Mutating an antibody Fv against whitefly EIF1AD

An aspartate sits on a loop of the target, with a lysine as its next neighbor and a hydrophobic patch on the strands nearby. The target is the probable RNA-binding protein EIF1AD from Bemisia tabaci, possibly a single domain of it. All structures and outcomes here come from computation, and none from measurement.

Target sequence: MTEPTAEQKIVKILSGKGNYLHEAELPDKTKFLISMPSKFRRNVWIKNGDFVIVDPIKEGNKVKGEISKVLTKDYIKYLRTANCWPEEFDEVKNEVSNRPPIEDSYSSSSSSDSE

Starting Fv: VH: EVQLVESGGGLVQPGGSLRLSCAASGFTISDFSMHWVRQAPGKGLEWVASINPLFDILSYADSVKGRFTISADTSKNTAYLQMNSLRAEDTAVYYCARSINNAFAYWGQGTLVTVSS VL: DIQMTQSPSSLSASVGDRVTITCRASQSIDIYLAWYQQKPGKAPKLLIYSSRRLRSGVPSRFSGSRSGTDFTLTISSLQPEDFATYYCQQYEYTPTTFGQGTKVEIK

In silico complex, binder last:
């Protein structure tokens, strides 16, 4: 497991677009197309919400990045401990996620915060 | 210390052209997306264009698409906005901004563009 | 494009008042809303991002909240330096869009 280089970025997979292309998102919400190189095409499955490391494609027109590494949970854990994980990808989206209050069978505890 | 300094504003006739510069210091622009946001006199804020210099990802507001070109020169740590075919409705203060944590955290002082006959 | 509707367009308040400004998105933008303060002749200043996260250095009297597509900026006790125009911004979708602004005036 290695840290991203200065020219590499961690991105989040948003959707598949066919022909081994994916729409991806930078930590700042910038969206662009990335390609999966042939070395991954038969051995690696990518789903929406997965994270990858990408290289820029210097001469790209429509496709601006190429997947360098697919990030597993263990790889992500490594990047967090190495202080290389973008905090933007860890933002708590909704405290009303309603993970149940720690209570019990009468789960009417509504101390969760989202508003 | 992060700083953004815009320059290149001025008075120009309709149909004219102008190039704005945003000199960045305290960070390397290839590490971040850079943005132009404008504000017509007495009006609200309007996003104009964005660039990610590392990936060369460009985006434009529909109101400027085809007339404005955003670019960056990483060796000068500077972003640019080339404005062509200017119209009266392009009259505004133009701000350069850098996003962090998914919002515009750093802004320049702005440069005024006036498009008038 | 996502329309951001702010209300009120303006309000008058006294130092010490609790001030509430609302912003409604025309569709879901999840949490991706920011609040800015702008004084005349100055650039906007980021106060809050991700709906309720205070930017470092912003006084704790500022807070943000979200209910679905309705977002609120609250100033718990208005100070003299808080008289300004406030803007919301959604940044989930391109083009990023701003509300039309809320001017907070003295009294």
């Amino acid at each position: 497991m290695t840290e991203p280089t200065a020219e590499q970025k961690i991105v989040k997979i948003l959707s598949g677009k066919g022909n081994y292309l994916h729409e991806a998102e930078l930590p700042d919400k910038t969206k662009f197309l990335i390609s999966m190189p042939s070395k991954f095409r038969r051995n690696v499955w990518i789903k929406n919400g997965d994270f990858v490391i990408v290289d820029p494609i210097k001469e790209g027109n429509k496709v601006k990045g190429e997947i360098s590494k697919v990030l597993t949970k263990d790889y992500i854990k490594y990047l967090r401990t190495a202080n290389c994980w973008p905090e933007e990808f860890d933002e708590v989206k909704n405290e009303v996620s309603n993970r149940p209050p720690i209570e019990d069978s009468y789960s009417s505890s509504s101390s969760s915060d989202s508003e | 210390e992060v700083q953004l300094v815009e320059s290149g504003g001025g008075l120009v006739q309709p149909g004219g052209s102008l190039r704005l510069s945003c000199a960045a210091s305290g960070f390397t622009i290839s590490d971040f997306s850079m943005h132009w946001v404008r504000q017509a006199p007495g009006k609200g804020l309007e996003w104009v264009a964005s660039i990610n210099p590392l990936f060369d990802i460009l985006s434009y507001a529909d109101s400027v698409k085809g007339r404005f070109t955003i670019s960056a020169d990483t060796s000068k740590n500077t972003a640019y906005l080339q404005m062509n075919s200017l119209r009266a409705e392009d009259t505004a203060v133009y701000y350069c901004a850098r996003s962090i944590n998914n919002a515009f955290a750093y802004w320049g002082q702005g440069t005024l563009v006036t498009v008038s006959s | 494009d996502i329309q951001m509707t702010q209300s009120p367009s303006s309000l008058s308040a006294s130092v010490g008042d609790r001030v509430t400004i609302t912003c409604r998105a025309s569709q879901s933008i999840d949490i991706y809303l920011a609040w800015y303060q702008q004084k005349p002749g100055k650039a906007p200043k980021l106060l809050i991002y991700s709906s309720r996260r205070l930017r470092s250095g912003v006084p704790s009297r500022f807070s943000g909240s979200r209910s679905g597509t309705d977002f609120t900026l609250t100033i718990s006790s208005l100070q003299p330096e808080d008289f300004a125009t406030y803007y919301c911004q959604q940044y989930e979708y391109t083009p990023t869009t701003f509300g039309q602004g809320t001017k907070v005036e003295i009294k």

Antibody residues are marked VH or VL and numbered sequentially along each chain; unmarked residues belong to the target. That aspartate is Asp28, the lysine is Lys29, and the patch includes Leu26, Phe32, Val54 and Pro56. Each mutant is compared with the parent sequence, the best design up to that point.

We begin with VH Ser99Val and VL Arg53Tyr. The CDR-H3 serine grazes Asp28, and the CDR-L2 arginine forms a salt bridge with Glu91. The pair is expected to hurt. The valine still grazes Asp28, while the tyrosine lies against Arg99, Pro100 and Pro101 in a shifted pose. The lost charge pair may be the cost.

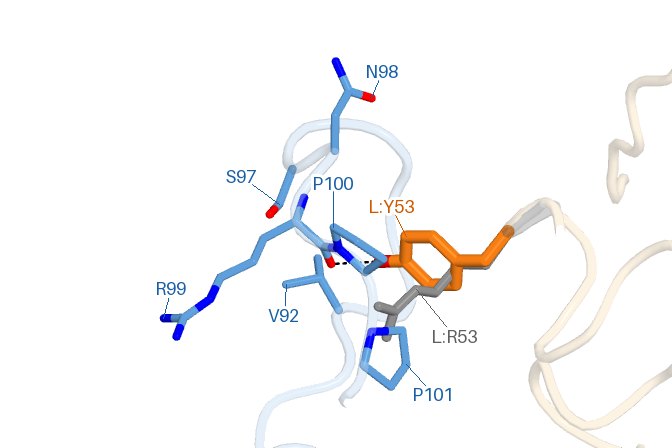
VL Arg53Tyr near Arg99, Pro100 and Pro101, with the old side chain gray, the new one orange and target residues blue. Only one of the repeated predictions is pictured each time, with dashes for its possible hydrogen bonds; a bond that most other predictions lack is treated as absent in the text.

In VH Ile57Arg/Asn102Phe, the CDR-H2 isoleucine rests on Thr30, Phe32 and Lys64, and the CDR-H3 asparagine hydrogen-bonds to the Asp28 backbone. The predicted effect is strongly negative, leaving no reliable pose. Arginine may suit a partly hydrophobic surface beside a lysine poorly, or phenylalanine may crowd the loop.

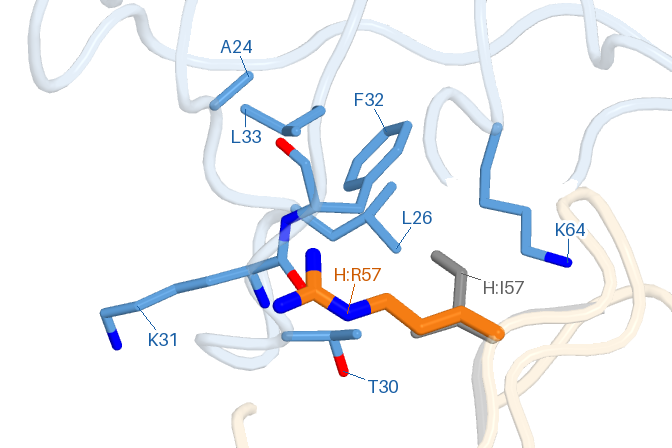
VH Ile57Arg laid onto the parent pose, near Thr30, Phe32 and Lys64.

VH Ser33Arg replaces a CDR-H1 serine that hydrogen-bonds to Asp28. It is predicted to be highly deleterious, and the Fv cannot be placed with confidence. Although arginine complements the aspartate's charge, it is probably too long for this spot.

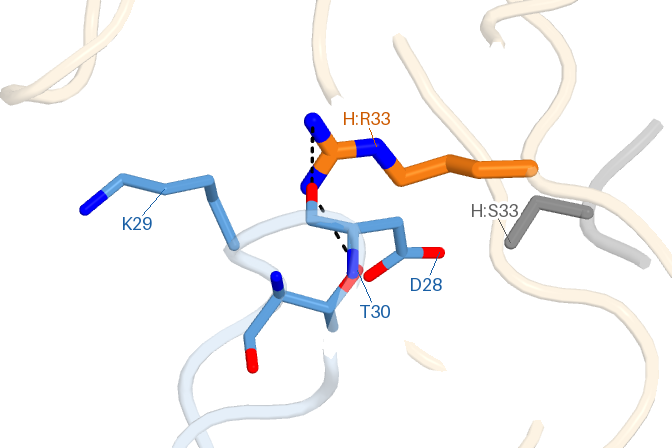
VH Ser33Arg beside Asp28, Lys29 and Thr30.

Next, VH Asn102Leu and VL Arg52Tyr remove the hydrogen bond to the Asp28 backbone and a salt bridge to Glu95. The mutant is predicted to be neutral. As the pose moves, the leucine meets Asp28 and Lys29, and the tyrosine touches Asn94 and hydrogen-bonds to the Val92 backbone, perhaps offsetting the losses.

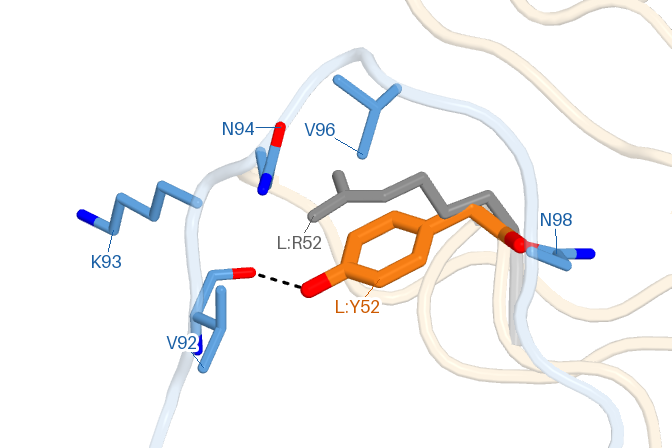
VL Arg52Tyr near Val92 and Asn94.

VH Phe55Tyr/Ile57Trp changes two CDR-H2 residues: the phenylalanine covers Lys9, Leu26, Phe32, Val54 and Pro56, with the isoleucine alongside on Phe32. This is expected to hurt badly, and no dependable pose emerges. An added hydroxyl and a bulky indole may be more than the patch accommodates, though either could be responsible.

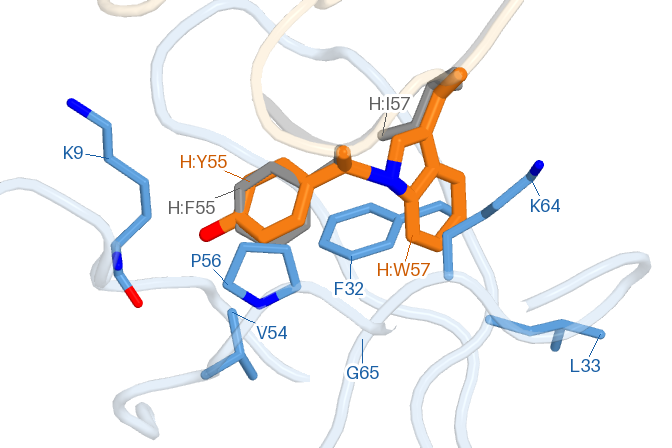
VH Phe55Tyr/Ile57Trp laid onto the parent pose, around Lys9, Phe32, Val54, Pro56 and Lys64.

VH Phe55Ser/Ser99Ala with VL Tyr32Gln alters the same phenylalanine, the serine near Asp28, and a CDR-L1 tyrosine lying against Lys29. The predicted effect is severely negative, and the placement becomes uncertain. Removing two aromatic rings plausibly sacrifices much of the packing.

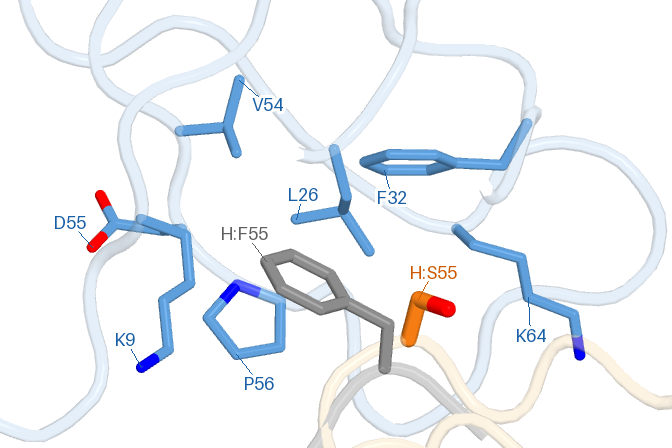
VH Phe55Ser laid onto the parent pose, facing Leu26, Phe32, Val54 and Pro56.

VH Ser33Asn/Phe55Val with VL Ile31Gln changes the Asp28 hydrogen-bond partner, the ring on the patch, and an isoleucine touching Glu91 and Lys93. The combination is predicted to be strongly deleterious, with no trustworthy pose. Valine may be too small to cover the patch, but its companions could share the blame.

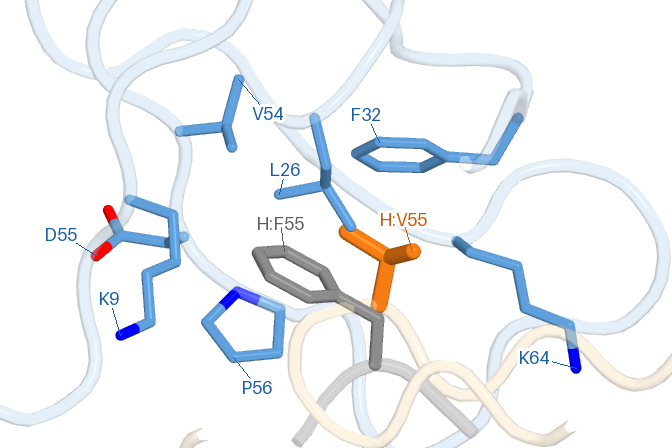
VH Phe55Val laid onto the parent pose, facing Leu26, Phe32, Val54 and Pro56.

VH Asn101Lys changes a CDR-H3 residue whose backbone hydrogen-bonds to Glu88. The predicted effect is negligible. The lysine pairs with Glu87 and reaches Ser112, Asp113 and Ser114, while VH Asn102 gains a hydrogen bond to the Pro27 backbone. These contacts may merely compensate for the one lost.

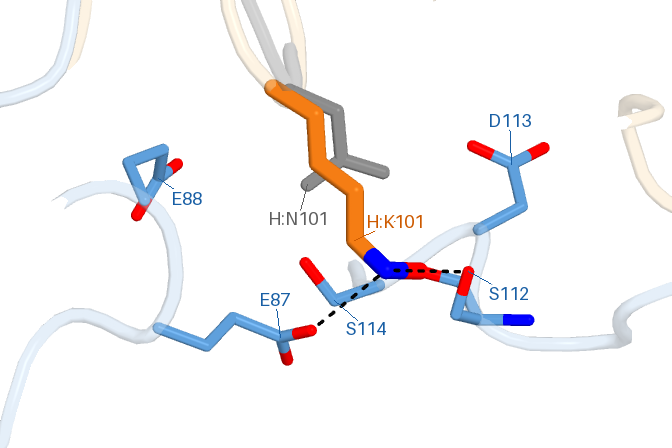
VH Asn101Lys among Glu87, Glu88, Ser112, Asp113 and Ser114.

VH Ser33Thr/Asn102Thr changes both residues that hydrogen-bond to Asp28. This is expected to help, and it becomes the parent sequence. In an adjusted pose, VH Thr33 hydrogen-bonds to both Asp28 and Thr30, and VH Thr102 sits against Asp28 and Lys29. Threonine keeps serine's hydroxyl with little added bulk, which probably suits position 33, though neither mutation is tested alone.

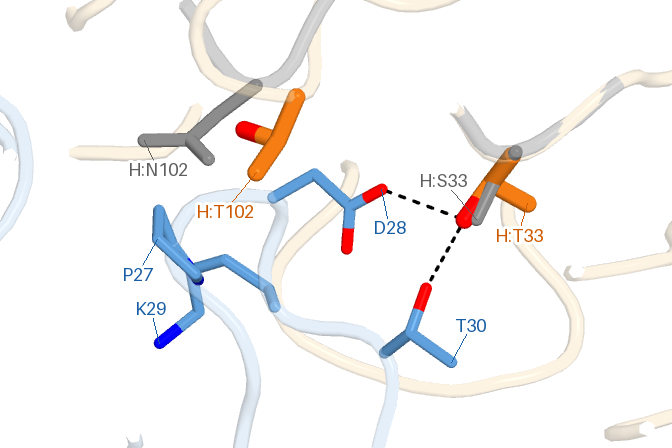
VH Ser33Thr/Asn102Thr around Asp28, Lys29 and Thr30.

VL Tyr93Glu replaces a CDR-L3 residue with no steady target contact. It is predicted to be neutral. The glutamate only brushes Lys31, apparently too loosely for the opposite charges to matter.

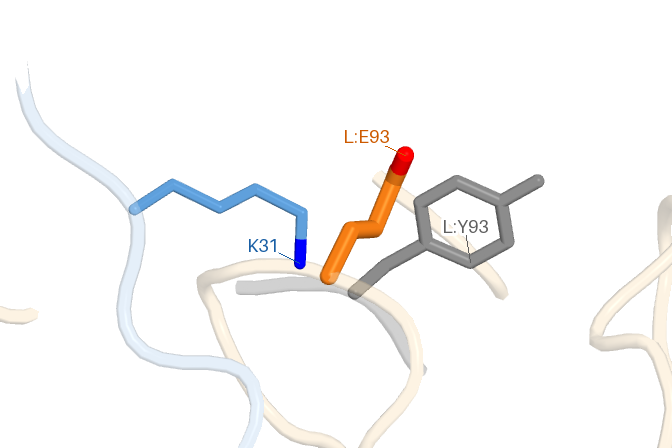
VL Tyr93Glu near Lys31.

VH Asp56Ser changes a CDR-H2 residue that holds Lys64 through a salt bridge and a backbone hydrogen bond. It is expected to make little difference. The backbone bond survives a shift in pose, although VL Arg52 loses its bond to the Glu95 backbone. The salt bridge thus seems dispensable.

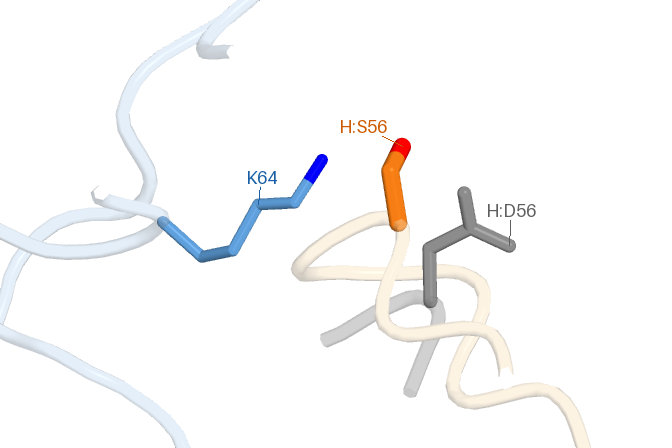
VH Asp56Ser beside Lys64.

Now take VH Ile100Phe/Asn101Lys with VL Arg52Ser. In the parent sequence, the isoleucine skims Asp104, the asparagine rests on Glu88, and the arginine contacts Glu95. The predicted effect is positive, and all three are carried forward. The pose shifts, the phenylalanine meets Glu115, the lysine pairs with Glu87, and the serine makes no lasting contact. Lysine suits these acidic surroundings, but it was neutral alone in an earlier parent, so the gain may depend on the combination.

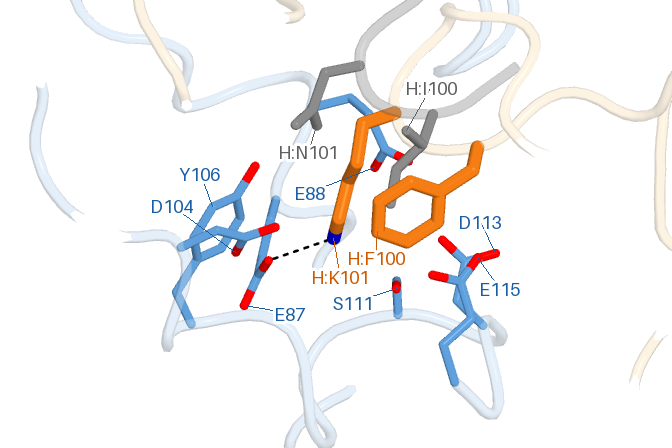
VH Ile100Phe/Asn101Lys near Glu87, Glu88, Asp104 and Glu115.

VH Asn52Thr with VL Tyr93Glu changes a CDR-H2 asparagine at the edge of Leu26 and the tyrosine that lacks a steady partner. The pair is predicted to be beneficial and joins the parent sequence. The threonine lightly touches Leu26 and Thr30, the glutamate brushes Lys31, and VL Glu92 no longer sits close to the like-charged Glu25. Reduced repulsion may contribute. The glutamate's earlier neutrality points toward the threonine, but that test used a different parent.

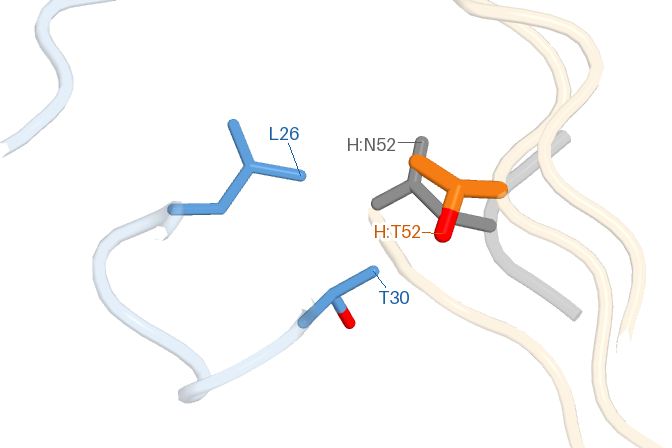
VH Asn52Thr near Leu26 and Thr30.

In VL Ser56Asn/Glu92Trp, the serine has no stable contact, whereas the CDR-L3 glutamate forms a salt bridge with Lys29 and a backbone hydrogen bond with Lys31. The mutant is expected to hurt. In the altered pose, tryptophan keeps the backbone bond and lies against Lys29, the asparagine grazes Ser112 and Asp113, and the VH Asp31 backbone bonds to Lys9. These gains probably fail to replace the salt bridge.

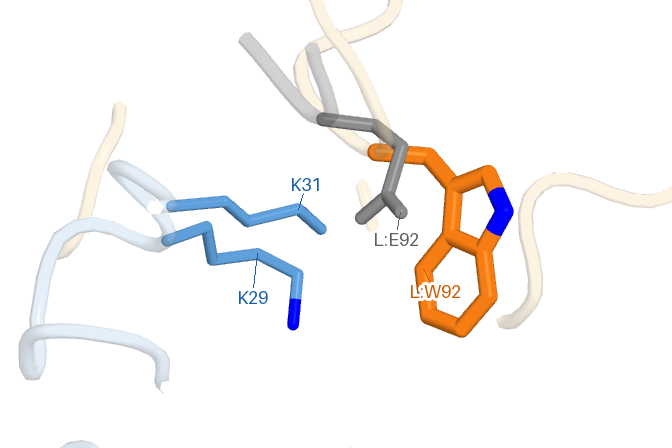
VL Glu92Trp beside Lys29 and Lys31.

VH Thr33Tyr with VL Arg53Asn/Leu54Thr changes the threonine bonded to Asp28, an arginine now only grazing Glu91, and a leucine without steady contact. The predicted effect is sharply negative, and no convincing pose remains. Crowding at VH position 33 would fit the earlier arginine result, though the VL mutations may contribute.

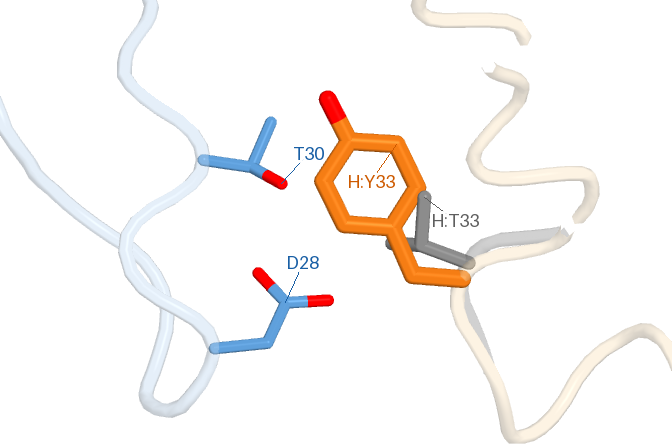
VH Thr33Tyr laid onto the parent pose, beside Asp28 and Thr30.

VL Tyr91Ser shrinks a CDR-L3 residue that just reaches Lys29. It is predicted to be beneficial and is kept. The serine touches Lys29 just as lightly, but VH Ser99 now nestles against Asp28 with a hydrogen bond, and VH Lys101 rests on Glu88. Removing the ring may let CDR-H3 settle closer to the target.

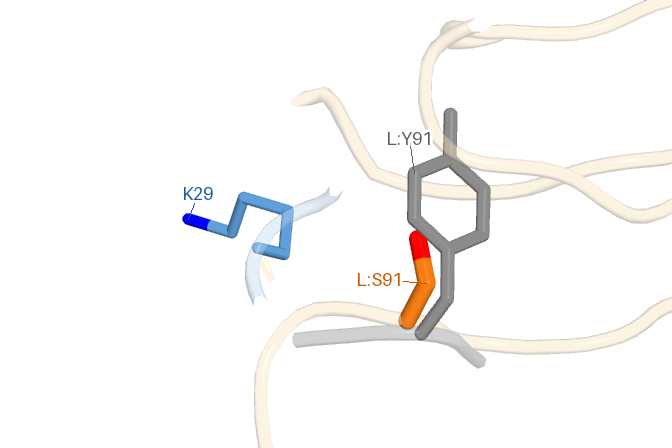
VL Tyr91Ser near Lys29.

The best design therefore carries VH Ser33Thr/Asn52Thr/Ile100Phe/Asn101Lys/Asn102Thr and VL Arg52Ser/Tyr91Ser/Tyr93Glu. It is predicted to be far better than the starting Fv, with a confidently modelled interface.

Final Fv: VH: EVQLVESGGGLVQPGGSLRLSCAASGFTISDFTMHWVRQAPGKGLEWVASITPLFDILSYADSVKGRFTISADTSKNTAYLQMNSLRAEDTAVYYCARSFKTAFAYWGQGTLVTVSS VL: DIQMTQSPSSLSASVGDRVTITCRASQSIDIYLAWYQQKPGKAPKLLIYSSSRLRSGVPSRFSGSRSGTDFTLTISSLQPEDFATYYCQQSEETPTTFGQGTKVEIK

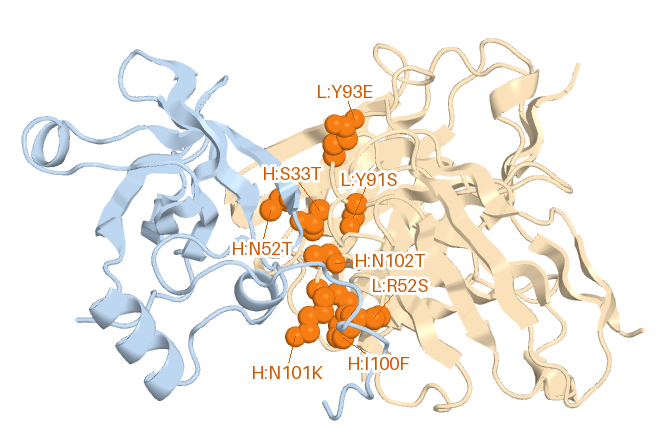
The final complex, with the target pale blue, the Fv pale orange and the mutated side chains as orange spheres.

For this target, the predictions favor small hydroxyl side chains around Asp28, at VH Thr33 and VH Ser99, with VH Thr102 alongside and a small residue at VL position 91. They favor keeping VH Phe55 and VH Ile57 on the hydrophobic patch: every mutant altering either loses its pose, although each carries other mutations too. Lys29 is best served by VL Glu92 and VL Tyr32, while the acidic stretch takes VH Lys101 and VL Arg53 at Glu87, and VL Ser50 at Glu91. The salt bridges from VH position 56 and VL position 52 appear optional. The predictions argue against bulk at VH position 33, against resizing or adding polarity to the two hydrophobic CDR-H2 residues, and against trading the charges at VL positions 53 and 92 for aromatic rings.